Minibinder variants against the Smr domain of MutS2

Target, the Smr domain of endonuclease MutS2 from Anaeromyxobacter sp.: LDVRGLRVEELLREVERFLDRLYSDGEADCLILHGHGTGALKQALRDHLSASPYVGAFRAGDRHEGGDAVTVVSLR

Starting binder, 80 residues: SNMVPEELVDDLLALALELQARGLLTEEELDEFFDKNEKAGAATTEAEMQAVYEEMFAFFQRVAEKKGLKFVEEVLAKVA

Backbone model:
């Protein structure tokens, strides 16, 4: 999921909709591209993921996953 | 044209992730690209990010020419 260029409120709505769909489909994980920036979107995203009932864990992307520009999400 | 270097780098990262998902890049090509993405993560100035963008752009120019990937050329035209 690419959330670059979204306002924080739009990002949170899109992420929740995406996670709900993946959870309903039984998907195990996903990648969220937020970019290399100062981390405003990254921090807002990670705060939301910490509170989500769909989310088991999250981490920065590994090297071939996009590094710090990507957050990897594991669903419950 | 009015995009900042960080946005251009992130566009090229999105392209690399898509090509990886499609199996269109070799392991060596992925290693080369993600070395540049690590430089982007370490960049602290706009000038450093611009340099990374130029490296990534040149990388994709070589890949598109070598593999004949027209849609990569189209993406490069948009970010240029």

The site includes the target's loop residues Arg4, Gly35, His36, Gly37 and Gly66, strand residue Leu33, and helical residues Arg63, His64 and Glu65. The binder meets it with helices 1 and 2. All structures and binding effects here are computed, so experiments might show something different.

1. Binder Glu6, in helix 1, rests on target Gly37 and hydrogen-bonds to its backbone, while Phe34, in helix 2, lies against target Arg63 and His64. What do Glu6Phe and Phe34Val do together? Prediction: The variant scores below the starting design. It has no reliable placement on the target. Valine may cover too little of the surface under the phenylalanine ring, but neither mutation is tested alone.

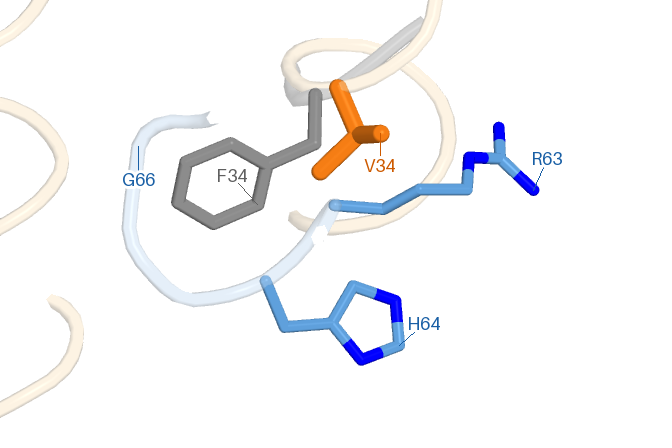
Phe34Val beside target Arg63, His64 and Gly66, with the old side chain gray, the new one orange and target residues blue. Throughout, dashed lines are the polar contacts of just the one model drawn; the discussion ignores those that don't recur across predictions.

2. In binder helix 1, Asp10 touches target Arg4 and Gly35 and hydrogen-bonds to the His36 backbone, while Leu13 meets target Leu33. How does Asp10Asn with Leu13Phe fare? Prediction: It comes out far behind the start, with an uncertain binding geometry. The bulkier phenylalanine may crowd Leu33, although the pairing leaves the cause open.

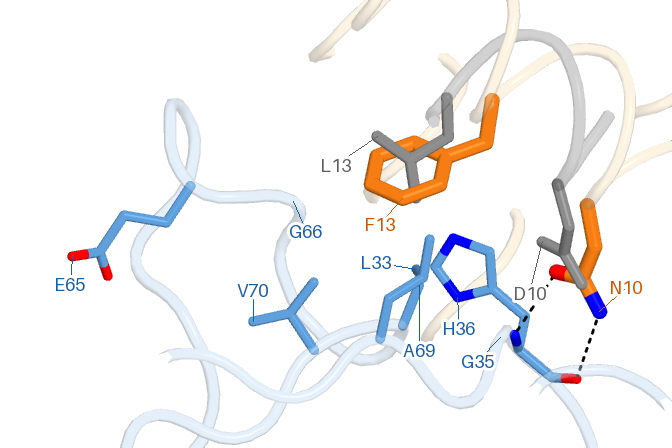
Asp10Asn and Leu13Phe with target Leu33, Gly35, His36 and nearby residues.

3. Binder Met49, in helix 3, makes no lasting contact with the target. Does Met49Asn matter? Prediction: The modelled interaction gets weaker. Asparagine has no steady target partner either, so the contacts do not explain the loss.

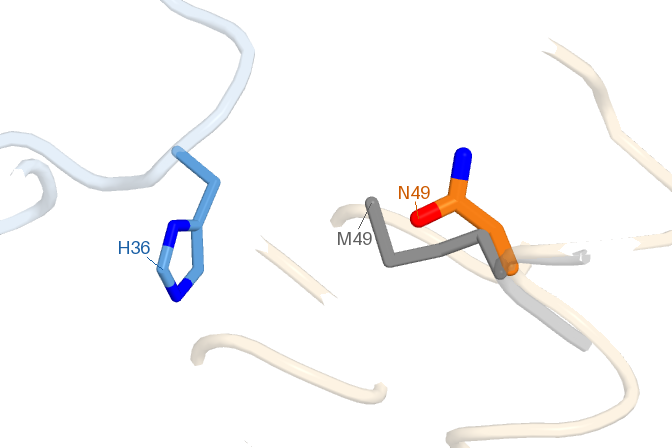
Met49Asn, shown with target His36.

4. Binder Ala40, in helix 2, sits against target His36. What follows from Ala40Leu? Prediction: This variant scores far below the start. No dependable pose emerges, which suggests that the space beside His36 is too tight for leucine.

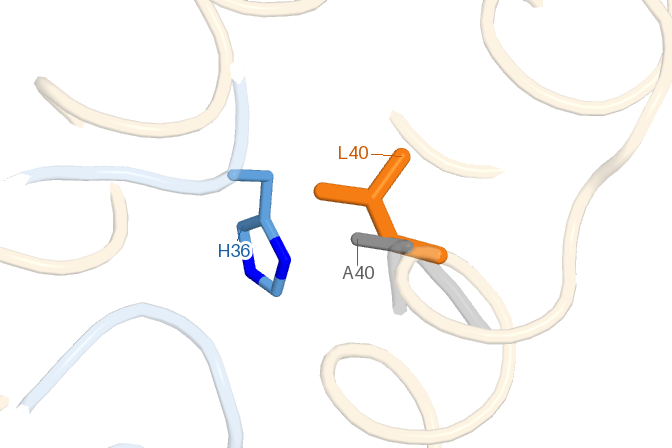
Ala40Leu beside target His36.

5. Binder Glu27, in helix 2, only grazes target His64. What is the effect of Glu27Leu? Prediction: The variant is about level with the start. Leucine forms no persistent contact, so this position probably contributes little to the interface.

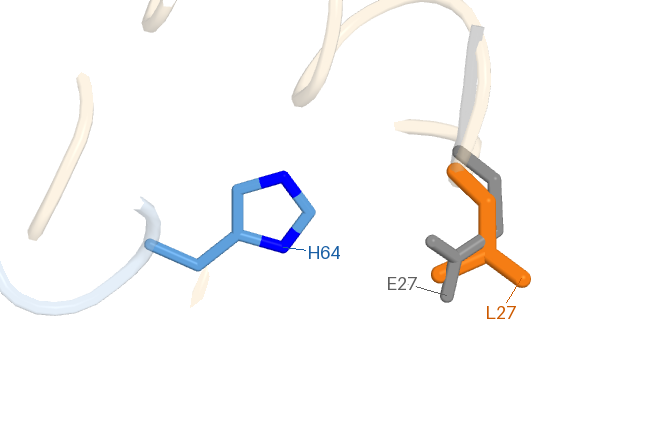
Glu27Leu near target His64.

6. Binder Leu30, also in helix 2, brushes target His64. How does Leu30Ile compare? Prediction: The modelled interaction is essentially unchanged, and the start remains the best design so far. Isoleucine settles against His64, but apparently offers little that the equally sized leucine does not.

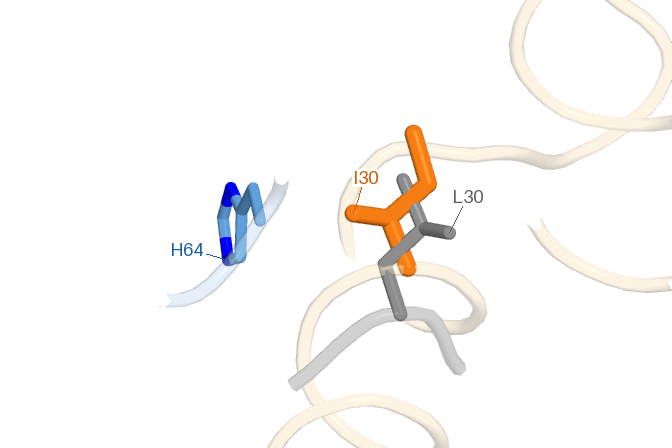
Leu30Ile beside target His64.

7. Binder Asp11, in helix 1, forms a salt bridge with target Arg4. What happens with Asp11Glu? Prediction: The variant comes out ahead and becomes the best design so far. Glutamate keeps the salt bridge, and its extra methylene group may let the opposite charges meet with less strain.

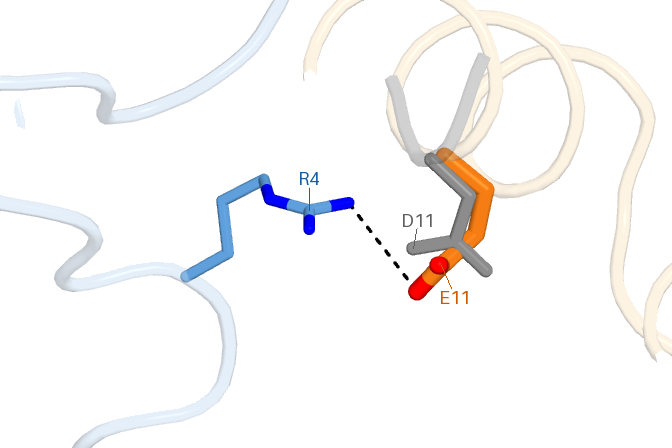
Asp11Glu beside target Arg4.

8. With Glu11 carried forward, binder Ala40 still rests on target His36. Where does Ala40Thr rank? Prediction: It falls far behind the best design so far, and its position on the target is unclear. Threonine is smaller and more polar than leucine, but both are branched and larger than alanine, pointing to a shortage of room.

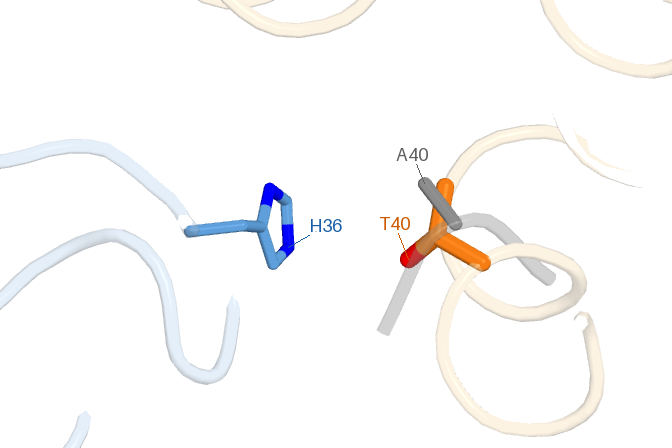
Ala40Thr beside target His36.

9. In binder helix 1, Glu6 now touches target His36 and hydrogen-bonds to the Gly37 backbone, while Gln20 hydrogen-bonds to the backbone of target His64. What do Glu6Val and Gln20Lys do? Prediction: The modelled interaction gets stronger, and both mutations are kept. Val6 stays against His36 without the Gly37 bond. Lys20 retains the backbone bond and also lies against His64, as binder Leu30 now does. Closer packing around His64 may help, but the credit cannot be assigned to either mutation.

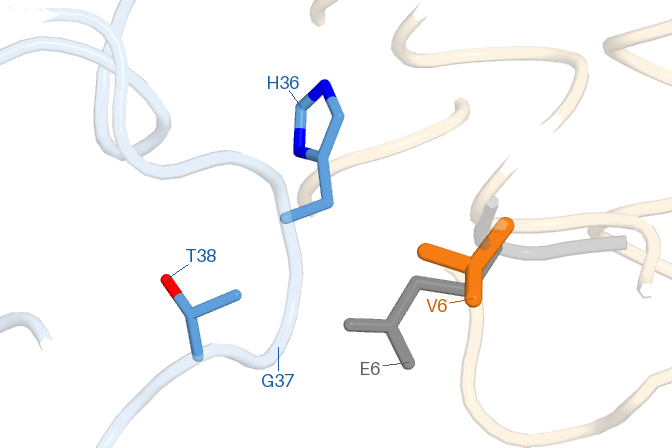
Glu6Val with target His36, Gly37 and Thr38.

10. Binder Asp10 touches target Arg4 and Gly35, hydrogen-bonds to Arg4 through its own backbone, and bonds to the His36 backbone. Binder Leu8 (helix 1) and Phe71 (helix 4) have no steady target partners. How do Leu8Lys, Asp10Asn and Phe71Ile fare together? Prediction: The variant scores above the best design so far and replaces it. Asn10 preserves the hydrogen bonds and lies against Gly35 and His36, while Lys8 and Ile71 remain without lasting contacts. The shift toward His36 may contribute, though no mutation is isolated. The result also makes Leu13Phe the likelier problem in variant 2.

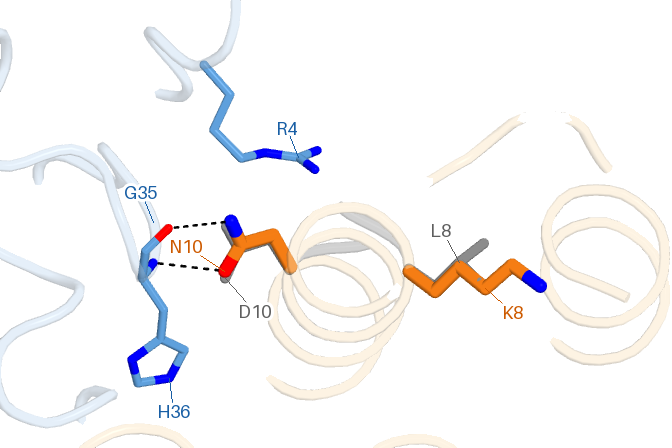
Asp10Asn and Leu8Lys, shown with target Arg4, Gly35 and His36.

11. In binder helix 2, Asp31 hydrogen-bonds to target His64, and Asn37 to target His36 and the Gly66 backbone. What comes of Asp31Glu with Asn37Ser? Prediction: The modelled interaction gets much weaker. Glu31 keeps its bond, adds packing against His64 and forms a salt bridge with target Arg63, but Ser37 hardly reaches His36. Binder Lys20 and Leu30 no longer pack against His64, and binder Phe34 loses a contact with Gly66. Serine is probably too short to link His36 and Gly66, and the longer glutamate may displace its neighbors.

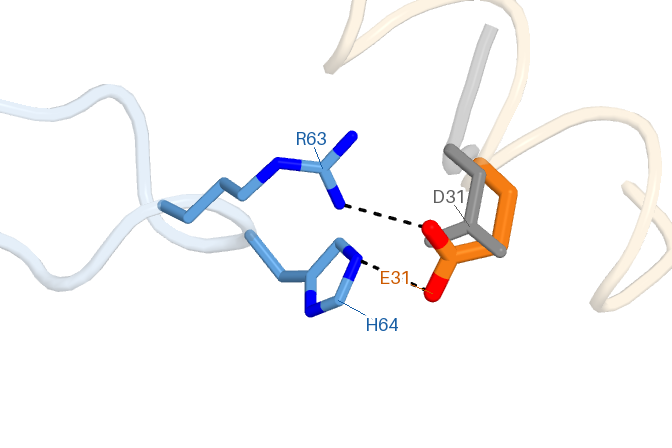
Asp31Glu beside target Arg63 and His64.

12. Binder Asn10 contacts target Arg4, Gly35 and His36, and binder Leu30 leans on target His64. How does Asn10Asp with Leu30Lys compare? Prediction: It roughly ties with the best design so far and is not kept. Asp10 holds the same hydrogen bonds, with packing shifted from His36 to Arg4, and Lys30 still meets His64, plausibly through its hydrocarbon stem. Binder Glu38 loses its salt bridge to target Arg63. Unless opposing effects cancel, aspartate and asparagine serve similarly at position 10.

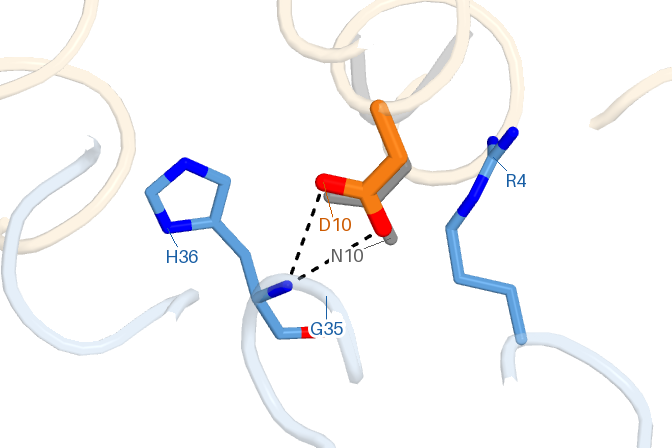
Asn10Asp with target Arg4, Gly35 and His36.

13. Binder Asn10 lies against target Gly35 and His36, Asp31 bonds to target His64, and Gly41, in helix 2, skims target His36. What do Asn10Asp, Asp31Glu and Gly41Ser produce? Prediction: The combination comes out behind. Asp10 keeps the existing contacts and adds packing against target Arg4, while Ser41 only grazes target His36 and Asp68. Glu31 again engages Arg63 and His64, and the same packing by binder Lys20, Leu30 and Phe34 disappears as in variant 11. That repetition implicates Asp31Glu without proving it responsible.

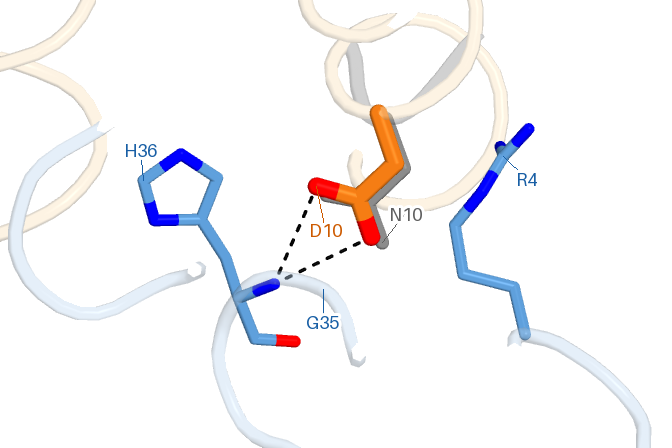
Asn10Asp in this variant, beside target Arg4, Gly35 and His36.

14. Binder Lys20 and Leu30 both contact target His64, while Glu38, in helix 2, lies along target Arg63 and forms a salt bridge with it. What is the result of Lys20Ser, Leu30Thr and Glu38Tyr? Prediction: The variant scores below the best design so far. Thr30 still touches His64, but Ser20 and Tyr38 make no sustained contact. Lost reach at position 20 and lost charge at position 38 are both plausible causes.

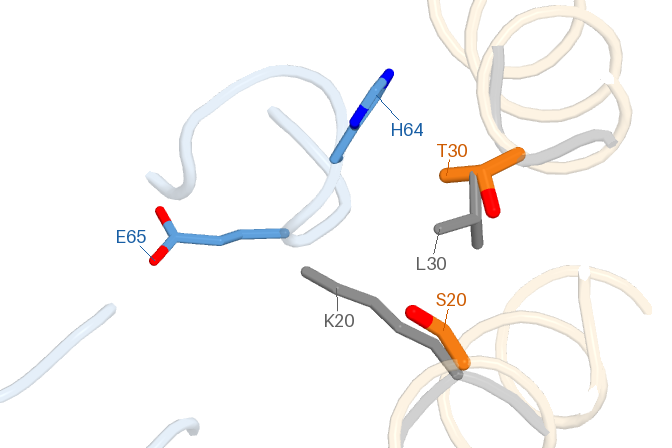
Leu30Thr and Lys20Ser with target His64 and Glu65.

15. Hydrogen bonds join binder Asn10 to target Arg4 and His36, Lys20 to target His64, and Asn37 to target His36 and Gly66. Where do Asn10Gln, Lys20Ser and Asn37Ser leave the design? Prediction: It lands far behind. The placement is too uncertain to assign new contacts. Glutamine may be too long for its site and the serines too short for theirs, but these effects cannot be separated.

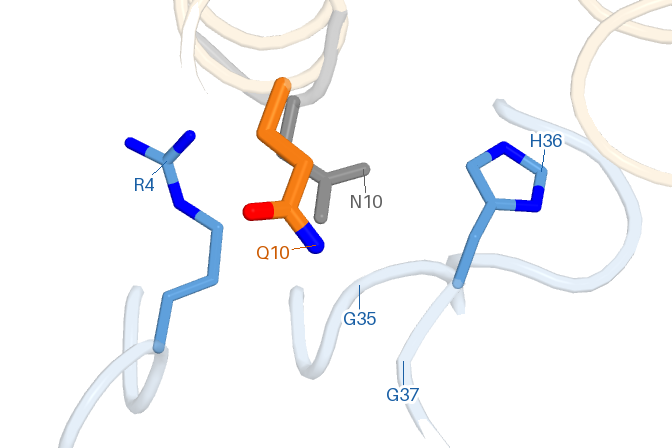
Asn10Gln with target Arg4, Gly35, His36 and Gly37.

16. Binder Glu11 forms a salt bridge with target Arg4. What does Glu11Gln do? Prediction: The modelled interaction weakens. Glutamine makes only glancing contact with Arg4. Because it is about the size of glutamate but neutral, the missing negative charge is the likely reason.

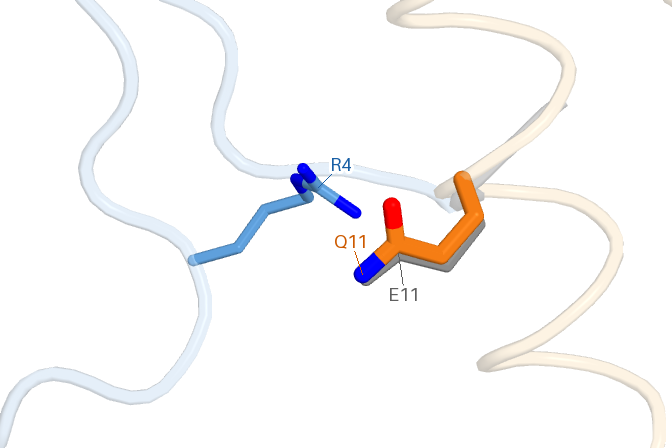
Glu11Gln beside target Arg4.

17. Binder Asp35, in helix 2, forms a salt bridge with target Arg63. How does Asp35Glu fare? Prediction: It scores about even with the best design so far and is not carried forward. Glu35 scarcely meets Arg63, suggesting that this salt bridge adds little, perhaps because binder Glu38 can pair with the same arginine.

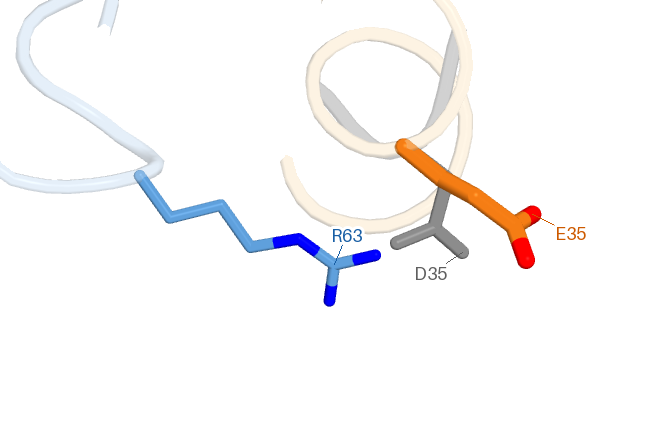
Asp35Glu beside target Arg63.

The best design overall is variant 10, which carries Glu6Val, Leu8Lys, Asp10Asn, Asp11Glu, Gln20Lys and Phe71Ile. It comes out far ahead of the start in the prediction, and its interface is modelled with confidence.

Final sequence: SNMVPVEKVNELLALALELKARGLLTEEELDEFFDKNEKAGAATTEAEMQAVYEEMFAFFQRVAEKKGLKIVEEVLAKVA

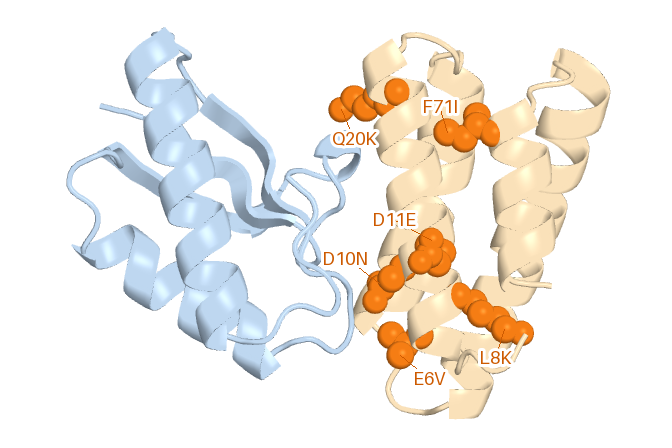
The final complex, with the target pale blue, the binder pale orange and side chains that differ from the start as orange spheres.

On binder helix 1, the predictions favor a negative charge at position 11 facing target Arg4, with glutamate ahead of the shorter aspartate and the neutral glutamine. Position 10 accepts asparagine or aspartate, either of which bonds to the backbone of target His36. The best design also places nonpolar Val6 on target His36 and Leu13 and Leu17 on target Leu33, while the long Lys20 reaches target His64.

On helix 2, they favor a small alanine at position 40 against target His36. Variants with several mutations suggest, less directly, keeping Asp31 bonded to target His64, aromatic Phe34 across target Arg63, His64 and Gly66, Asn37 between target His36 and Gly66, and acidic Glu38 beside target Arg63. Binder positions 27, 30 and 35 appear more tolerant.

The predictions argue most clearly against leucine or threonine at binder position 40, removal of the charge at 11, and Met49Asn, even though position 49 has no steady target contact. Leu13Phe, Asp31Glu, Phe34Val and serine at position 20 or 37 also warrant caution, although they appear only in combinations.